The target was a DUF4864 domain-containing protein from Alphaproteobacteria.

Target sequence: MQKINSFLKYSLIILFLSFKVEASVLSDKDEGDIINVVKLQLEAFQQDDFETAYSFASPIIKQIFKNADEFKRMVKSGYQAVYRPKSVNFGPVELIDGVPVLIVYLVDPDGIFVTATYTMQKQDNGEWLINGCILNKAVSDEI

Starting nanobody, numbered sequentially along its chain: QVQLQESGGGLVQAGGSLRLSCAASGNTSFIAIMGWYRQAPGKEREFVAAIFPGDITQYADSVKGRFTISRDNAKNTVYLQMNSLKPEDTAVYYCASIYYDYWGQGTQVTVSS

Predicted starting complex, target first:
């Protein structure tokens, strides 16, 4: 009786850990939906449609920025490469510690290569939203 | 795996100050977008402060002007300087990697009147 109960407890813990690992495996549809969300946000920035761009932010971001105007100020002050890129090339979707990450290769308004790395969060309704974005600039060649 | 460890909580009199620290183990990208949240007993967790790339900061209205978030990339650590503390600041304070949606275990802050 005790060993069976202990085994069930360990099995449940293993099941939760295995389910989390298996649930973090992305389908082709998930990858396409992730790319489409980021693509639509980039397009919304091009049209200065910050209500639409803000709608793609995850709940944790919406707790920080209460409305699209606050979100706009952050984007314009810190995220020029995604606000007004000269070019956009979508890279892979990868899992990093179980978190879906989309890599986007940009050229910023100054002609500098920038890698934008987005973390994505799947909502209970199956919708994908953007948790965060980190920009890393490359050093441009002088010639 | 990332680990976030809060420290610096405790008991302080109203009007006093505390400095919370959140040390992150692992990749420095974990502290690129970081926040502090708090939860008082019987209340929902609420946003306190966040720091984004380029040291862009955002604060809840209730703490603006009293609290300051900062980071030290060399130490992989984020700080919350809390000045002019009030009894209503009493809560468990959590640091979070917003970028990864990872959470620390929390540190208690108690402000006595």
């Amino acid at each position: 009786m005790q060993k069976i109960n202990s085994f069930l407890k360990y099995s449940l813990i293993i099941l939760f850990l295995s389910f989390k690992v298996e649930a973090s495996v992305l389908s082709d549809k998930d990858e396409g939906d992730i790319i489409n969300v980021v693509k639509l946000q980039l397009e919304a920035f091009q049209q200065d449609d910050f209500e639409t761009a803000y709608s793609f932010a995850s709940p944790i971001i919406k707790q920080i920025f209460k409305n699209a105007d606050e979100f706009k100020r952050m984007v314009k002050s810190g995220y020029q490469a995604v606000y007004r890129p000269k070019s956009v090339n979508f890279g892979p979707v990868e899992l990093i510690d179980g978190v879906p990450v989309l890599i986007v290769y940009l050229v910023d308004p100054d002609g500098i290569f920038v890698t934008a790395t987005y973390t994505m969060q799947k909502q209970d309704n199956g919708e994908w939203l953007i948790n965060g974005c980190i920009l890393n600039k490359a050093v441009s060649d002088e010639i | 795996q990332v680990q976030l460890q809060e420290s610096g909580g405790g008991l302080v009199q109203a009007g006093g100050s505390l400095r919370l620290s959140c040390a992150a183990s692992g990749n420095t990208s974990f502290i690129a977008i970081m926040g502090w949240y708090r939860q008082a007993p019987g209340k929902e967790r609420e946003f306190v402060a966040a720091i984004f790339p380029g040291d862009i900061t955002q604060y809840a209205d209730s703490v603006k002007g009293r609290f300051t978030i900062s980071r030290d990339n060399a130490k992989n650590t984020v700080y919350l300087q809390m000045n002019s503390l009030k009894p209503e600041d009493t809560a468990v304070y959590y640091c979070a990697s917003i970028y990864y949606d990872y959470w620390g275990q929390g540190t208690q802050v108690t402000v006595s009147s």

Every structure and binding outcome described here came from computational prediction rather than measurement.

On the prediction for the first mutant, P53A+D101G would make binding weaker than in the starting nanobody, which remained the current lead. In the binder's CDR2, P53 had rested against target Y79, whereas alanine found no lasting partner. In CDR3, glycine gave up the hydrogen bond from D101 to target Q121 and only grazed target N131. Either loss could have been responsible.

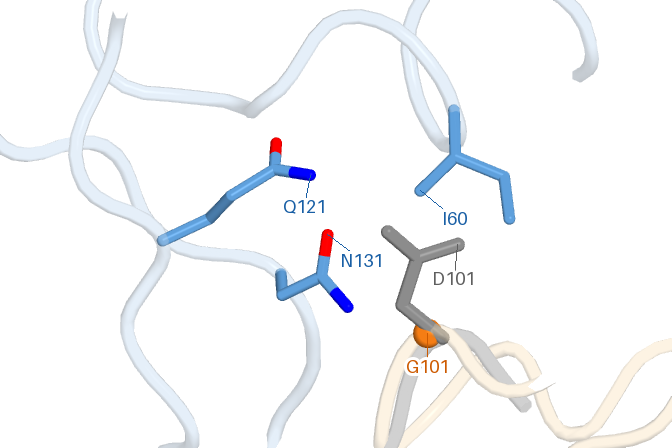
D101G beside target I60, Q121 and N131, with the old side chain in gray, the new in orange and target residues in blue. Throughout, dashed lines are the polar contacts of just the one model drawn; the text counts only contacts that most of the models share.

Per the model, binding after Y99A+Y100F moved upward, and this mutant became the current lead. Alanine shed the tyrosine's contacts with target T117, G132, C133 and I134, yet kept the backbone hydrogen bond to target T119. Next to it in CDR3, F100 retained target V99 and T119 and added I96 and I134, while binder Y102 gained a hydrogen bond to target D97. A ring without a hydroxyl plausibly suited these largely nonpolar strands, although the two mutations shared the credit.

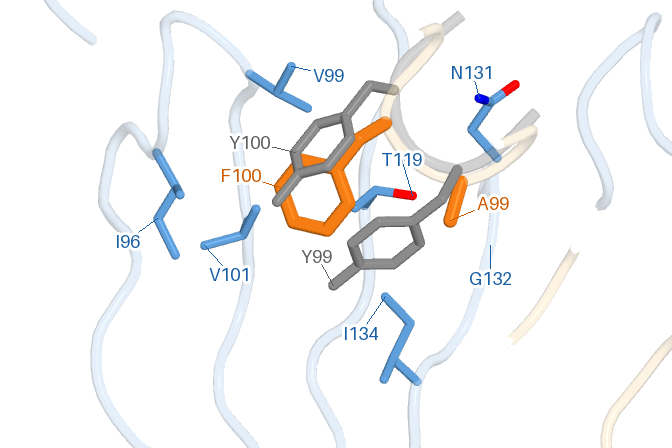
Y99A+Y100F among target I96, V99, V101, T119 and I134.

The A50M+I98H mutant, modelled in complex with the target, was seemingly a far weaker binder than the current lead. In CDR2, methionine touched target I64 just as alanine had. In CDR3, histidine lost I64, although it contacted target I60, I61 and N131, and the nanobody shifted in its site. Extra bulk or a polar ring may have fitted poorly against these helical isoleucines.

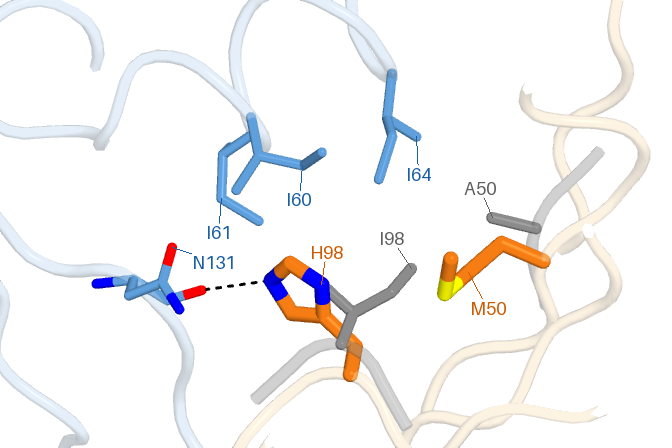
A50M+I98H near target I60, I61, I64 and N131.

Predicted affinity after Q58L+A99H stood far below that of the current lead, and the complex could not be placed reliably. In CDR2, Q58 had lain against target I64 and F65 while hydrogen bonding to the I64 backbone, E70 and R73. Leucine had no side-chain group to make those bonds, and histidine added bulk where binder A99 met target T119. Both were possible causes.

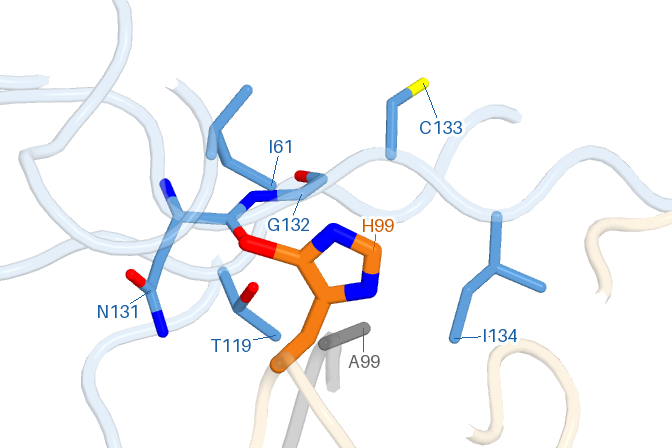
A99H near target T119, N131, G132, C133 and I134.

On its prediction, I33F+Q58L would make binding much weaker than in the current lead, again with no dependable arrangement of the complex. In CDR1, I33 had only brushed target Y79, G132 and C133, and whether a larger ring could fit there remained unclear. The recurrence of Q58L cast suspicion on the loss of the glutamine's amide, without proving it responsible.

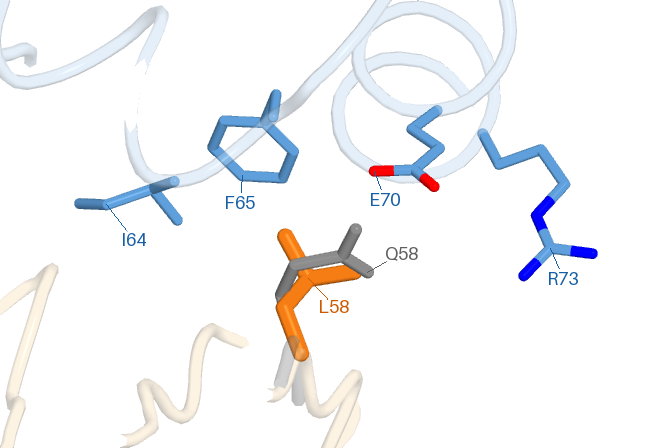
Q58L beside target I64, F65, E70 and R73.

Per the model, binding after F52H+F100K fell steeply from the current lead, and no trustworthy complex emerged. In CDR2, F52 had nestled against target I64, F65 and M74, while binder F100 had covered target I96, V99, T119 and I134. Putting a polar ring on one nonpolar patch and a charge on the other probably made both costly to bury.

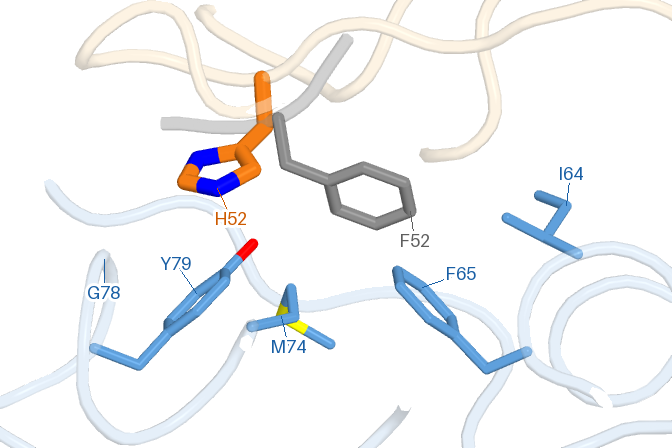
F52H, superimposed on the earlier design's pose, near target I64, F65, M74 and Y79.

The P53A+A99Y mutant was, as modelled, seemingly a much weaker binder than the current lead. Alanine again lost target Y79. The restored tyrosine recovered its contacts along target T117, T119 and G132 to I134, but binder F100 lost target I96 and binder Q58 lost its bond to target R73. More contact at one position was thus no guarantee of a better interface. The tyrosine may have hindered its neighbour's fit, though P53A could also have contributed.

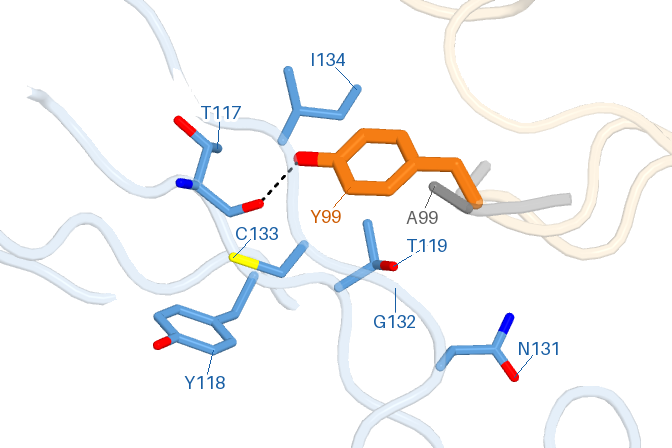
A99Y against target T117, T119, G132, C133 and I134.

Computed affinity after I98F+Y102G stood well beneath that of the current lead, with the binding geometry left uncertain. Binder I98 had fitted against target I60 and I64, its backbone bonded to target N131, and a rigid ring may have been the wrong shape for that space. Glycine, further along CDR3, removed the side chain that had hydrogen bonded to target D97.

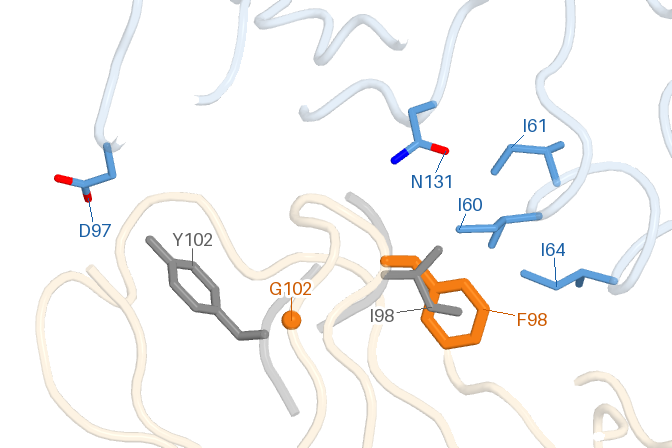
I98F+Y102G near target I60, I61, I64, D97 and N131.

On its prediction, F30W+I56Q would make binding weaker than in the current lead. In CDR1, tryptophan reached target I96 and I134, where F30 had made no stable contact. In CDR2, glutamine exchanged the isoleucine's packing against target M74 and S77 for a hydrogen bond to S77, and binder Q58 lost its bond to the target I64 backbone. The new interactions apparently did not repay those given up.

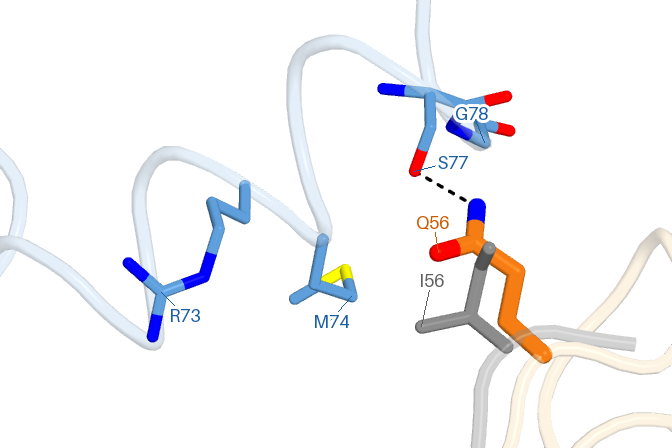
I56Q beside target R73, M74, S77 and G78.

Per the model, binding after Q58I+I98L dropped sharply relative to the current lead. Binder I58 preserved the packing against target I64 and F65 but none of the glutamine's hydrogen bonds. Binder L98 kept the backbone bond to target N131 but no longer lay against target I60 and I64. The pair suggested that nonpolar contact alone was insufficient at position 58, and that even the branching of the side chain mattered at 98.

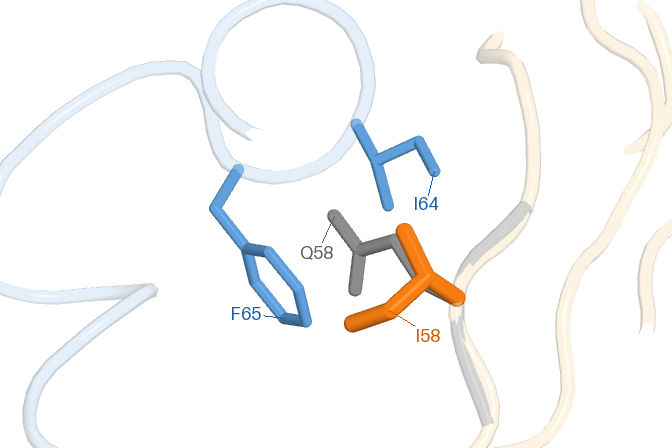
Q58I beside target I64 and F65, with the old binder superimposed on the new pose.

The modelled S29G+F52L mutant was seemingly a weaker binder than the current lead. In CDR1, glycine lost the serine's faint contact with target I134. Binder L52 still met target F65 and M74 but fell short of I64, and the bond from binder Q58 to target R73 disappeared. Leucine probably covered this patch less fully than an aromatic ring did.

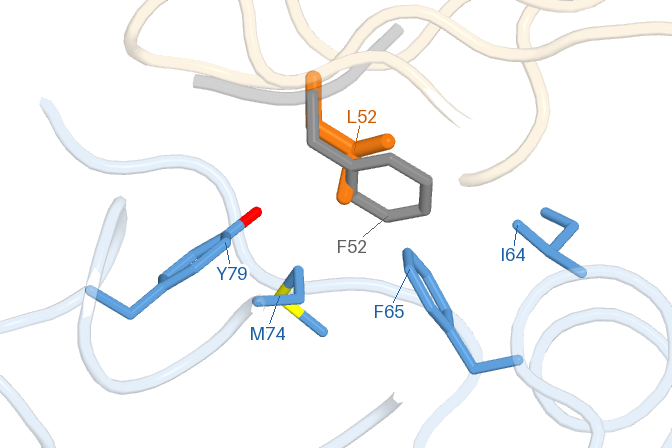
F52L among target I64, F65, M74 and Y79.

Predicted affinity after P53H+F100L stood about level with that of the current lead, which was retained. Binder H53 kept target Y79 and added L135, whereas binder L100 held only target V99. The binder's hydrogen bonds from Q58, I98 and Y102 to target R73, N131 and D97, respectively, were lost. However, CDR1 joined in, with F30 meeting target V101 and T119 and N27 bonding to target D97, so gains may have offset losses.

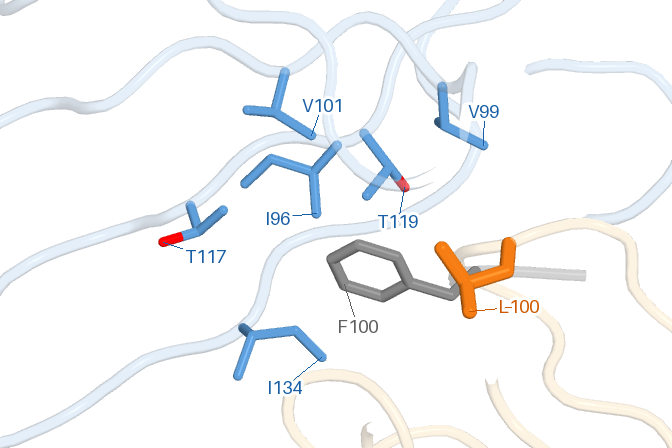
F100L near target I96, V99, V101, T119 and I134.

On its prediction, A99R+Y102M would make binding far weaker than in the current lead, leaving no credible placement of the nanobody. Arginine introduced a long, charged side chain where the binder's backbone had bonded to target T119. Methionine lacked the tyrosine's capacity to donate a hydrogen bond to target D97. Either could have unsettled CDR3.

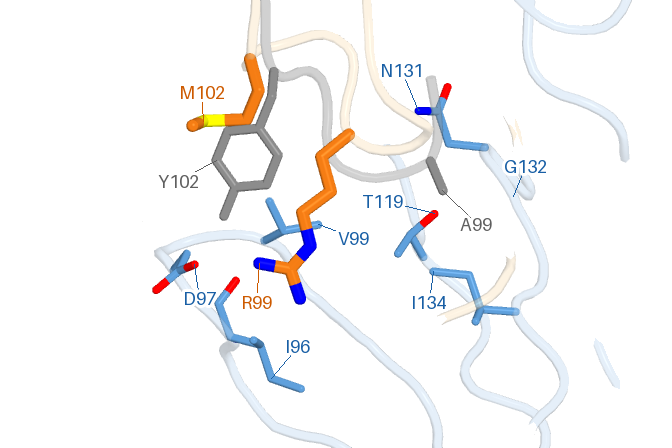
A99R+Y102M, overlaid on the earlier design's pose, near target D97, V99, T119 and I134.

Per the model, binding after I56K+A99G moved neither appreciably up nor down, and the current lead was kept. Binder K56 maintained contact with target M74 and S77 and added G78, presumably through its hydrocarbon stem. Binder G99 kept the backbone bond to target T119 and added one to N131, suggesting that this position needed little side chain. Against that, binder P53 left target Y79, and binder Q58 lost its bonds to target R73 and the I64 backbone.

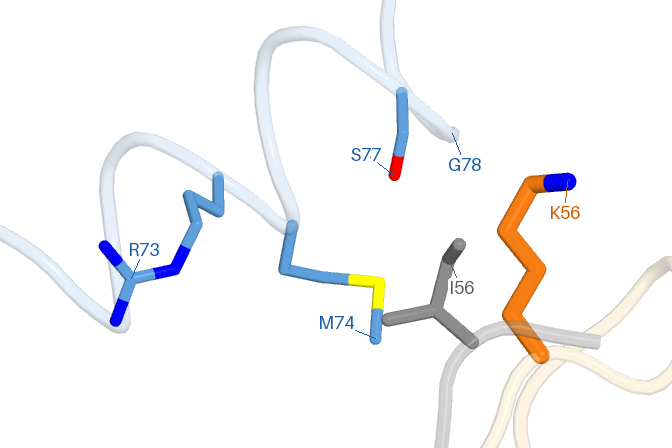
I56K beside target R73, M74, S77 and G78.

The S29L+I33E mutant, modelled with the target, was seemingly a stronger binder and became the current lead. Both mutations tied CDR1 more closely to the target. L29 lay against target I134 and N136, where serine had scarcely reached. E33 replaced glancing contacts with hydrogen bonds to target Y79 and the C133 backbone, and also touched I134. These donors probably suited a carboxylate, though its share of the gain was not isolated. Binder Y37 and I98 lost target I60, while binder F52 gained target I61.

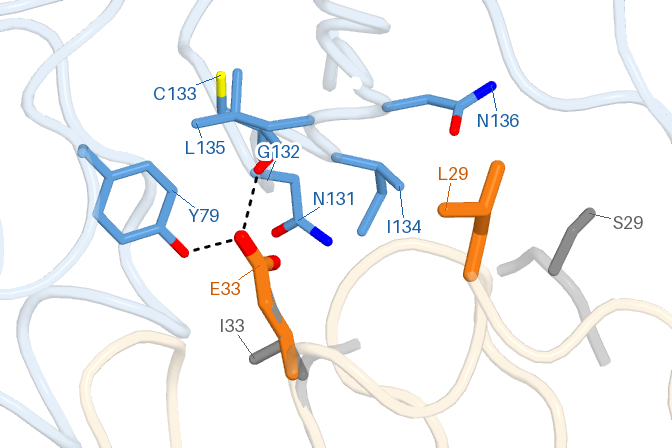
S29L+I33E against target Y79, C133, I134 and N136.

Computed affinity after I56V+D101G stood above that of the current lead, and both mutations were carried forward. Binder V56 kept target M74 and traded S77 for F65, a more natural partner for a nonpolar side chain. Neither aspartate nor glycine at binder position 101 made a persistent contact, and binder L29 lost target I134, so the contacts explained the gain only in part. Unlike in the starting nanobody, D101 no longer had a bond to target Q121 to forfeit.

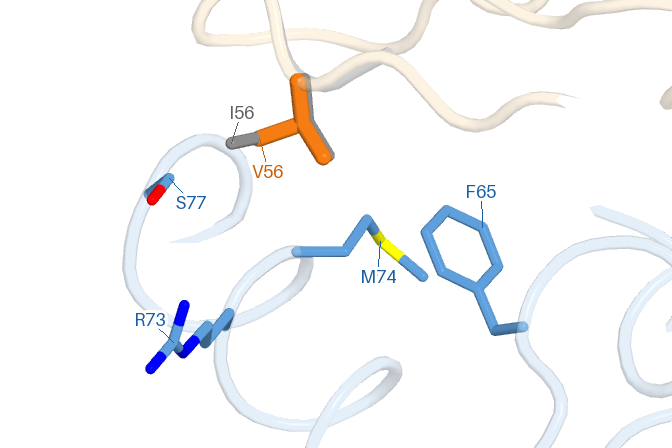
I56V near target F65, R73, M74 and S77.

The best design overall thus carried S29L+I33E+I56V+Y99A+Y100F+D101G. It was predicted to bind far better than the starting nanobody, through a confidently modelled interface.

Final sequence: QVQLQESGGGLVQAGGSLRLSCAASGNTLFIAEMGWYRQAPGKEREFVAAIFPGDVTQYADSVKGRFTISRDNAKNTVYLQMNSLKPEDTAVYYCASIAFGYWGQGTQVTVSS

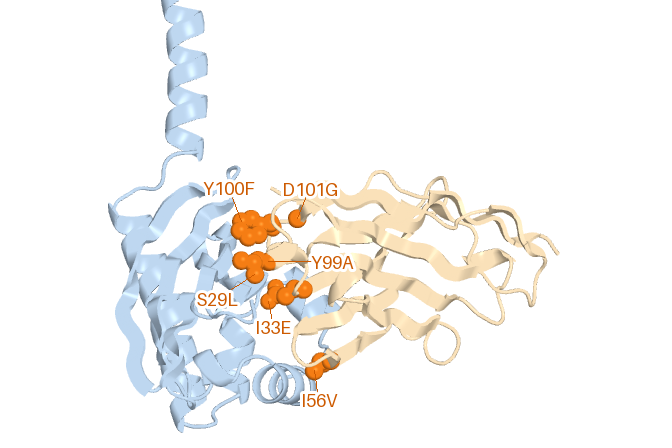
The whole final complex, with the target in pale blue, the binder in pale orange and side chains that differ from the start as orange spheres.

Because mutations came in pairs, the preferences at single positions remained inferences. On the target's helical side, around I61, I64, F65, M74 and Y79, the predictions favored close nonpolar packing from the binder's F52, V56 and I98, supported by F47 and A50. They also favored a residue at binder position 53 able to reach target Y79, as proline and histidine did. On the target's strands, they favored a small residue at binder position 99 with its backbone bonded to target T119, and phenylalanine at 100 over target I96, V99 and V101, although leucine was tolerated there alongside P53H. Binder L29 extended the interface to target N136.

Polar groups were favored where the target offered partners: binder E33 for target Y79 and the C133 backbone, binder Q58 for target E70 and the I64 backbone, and binder Y102 for target D97. The framework's D61 also paired with target K66. The predictions argued against nonpolar replacements for binder Q58, against replacing binder F52, I98 or Y102, and against alanine at position 53, bulk at 99 or a charge at 100.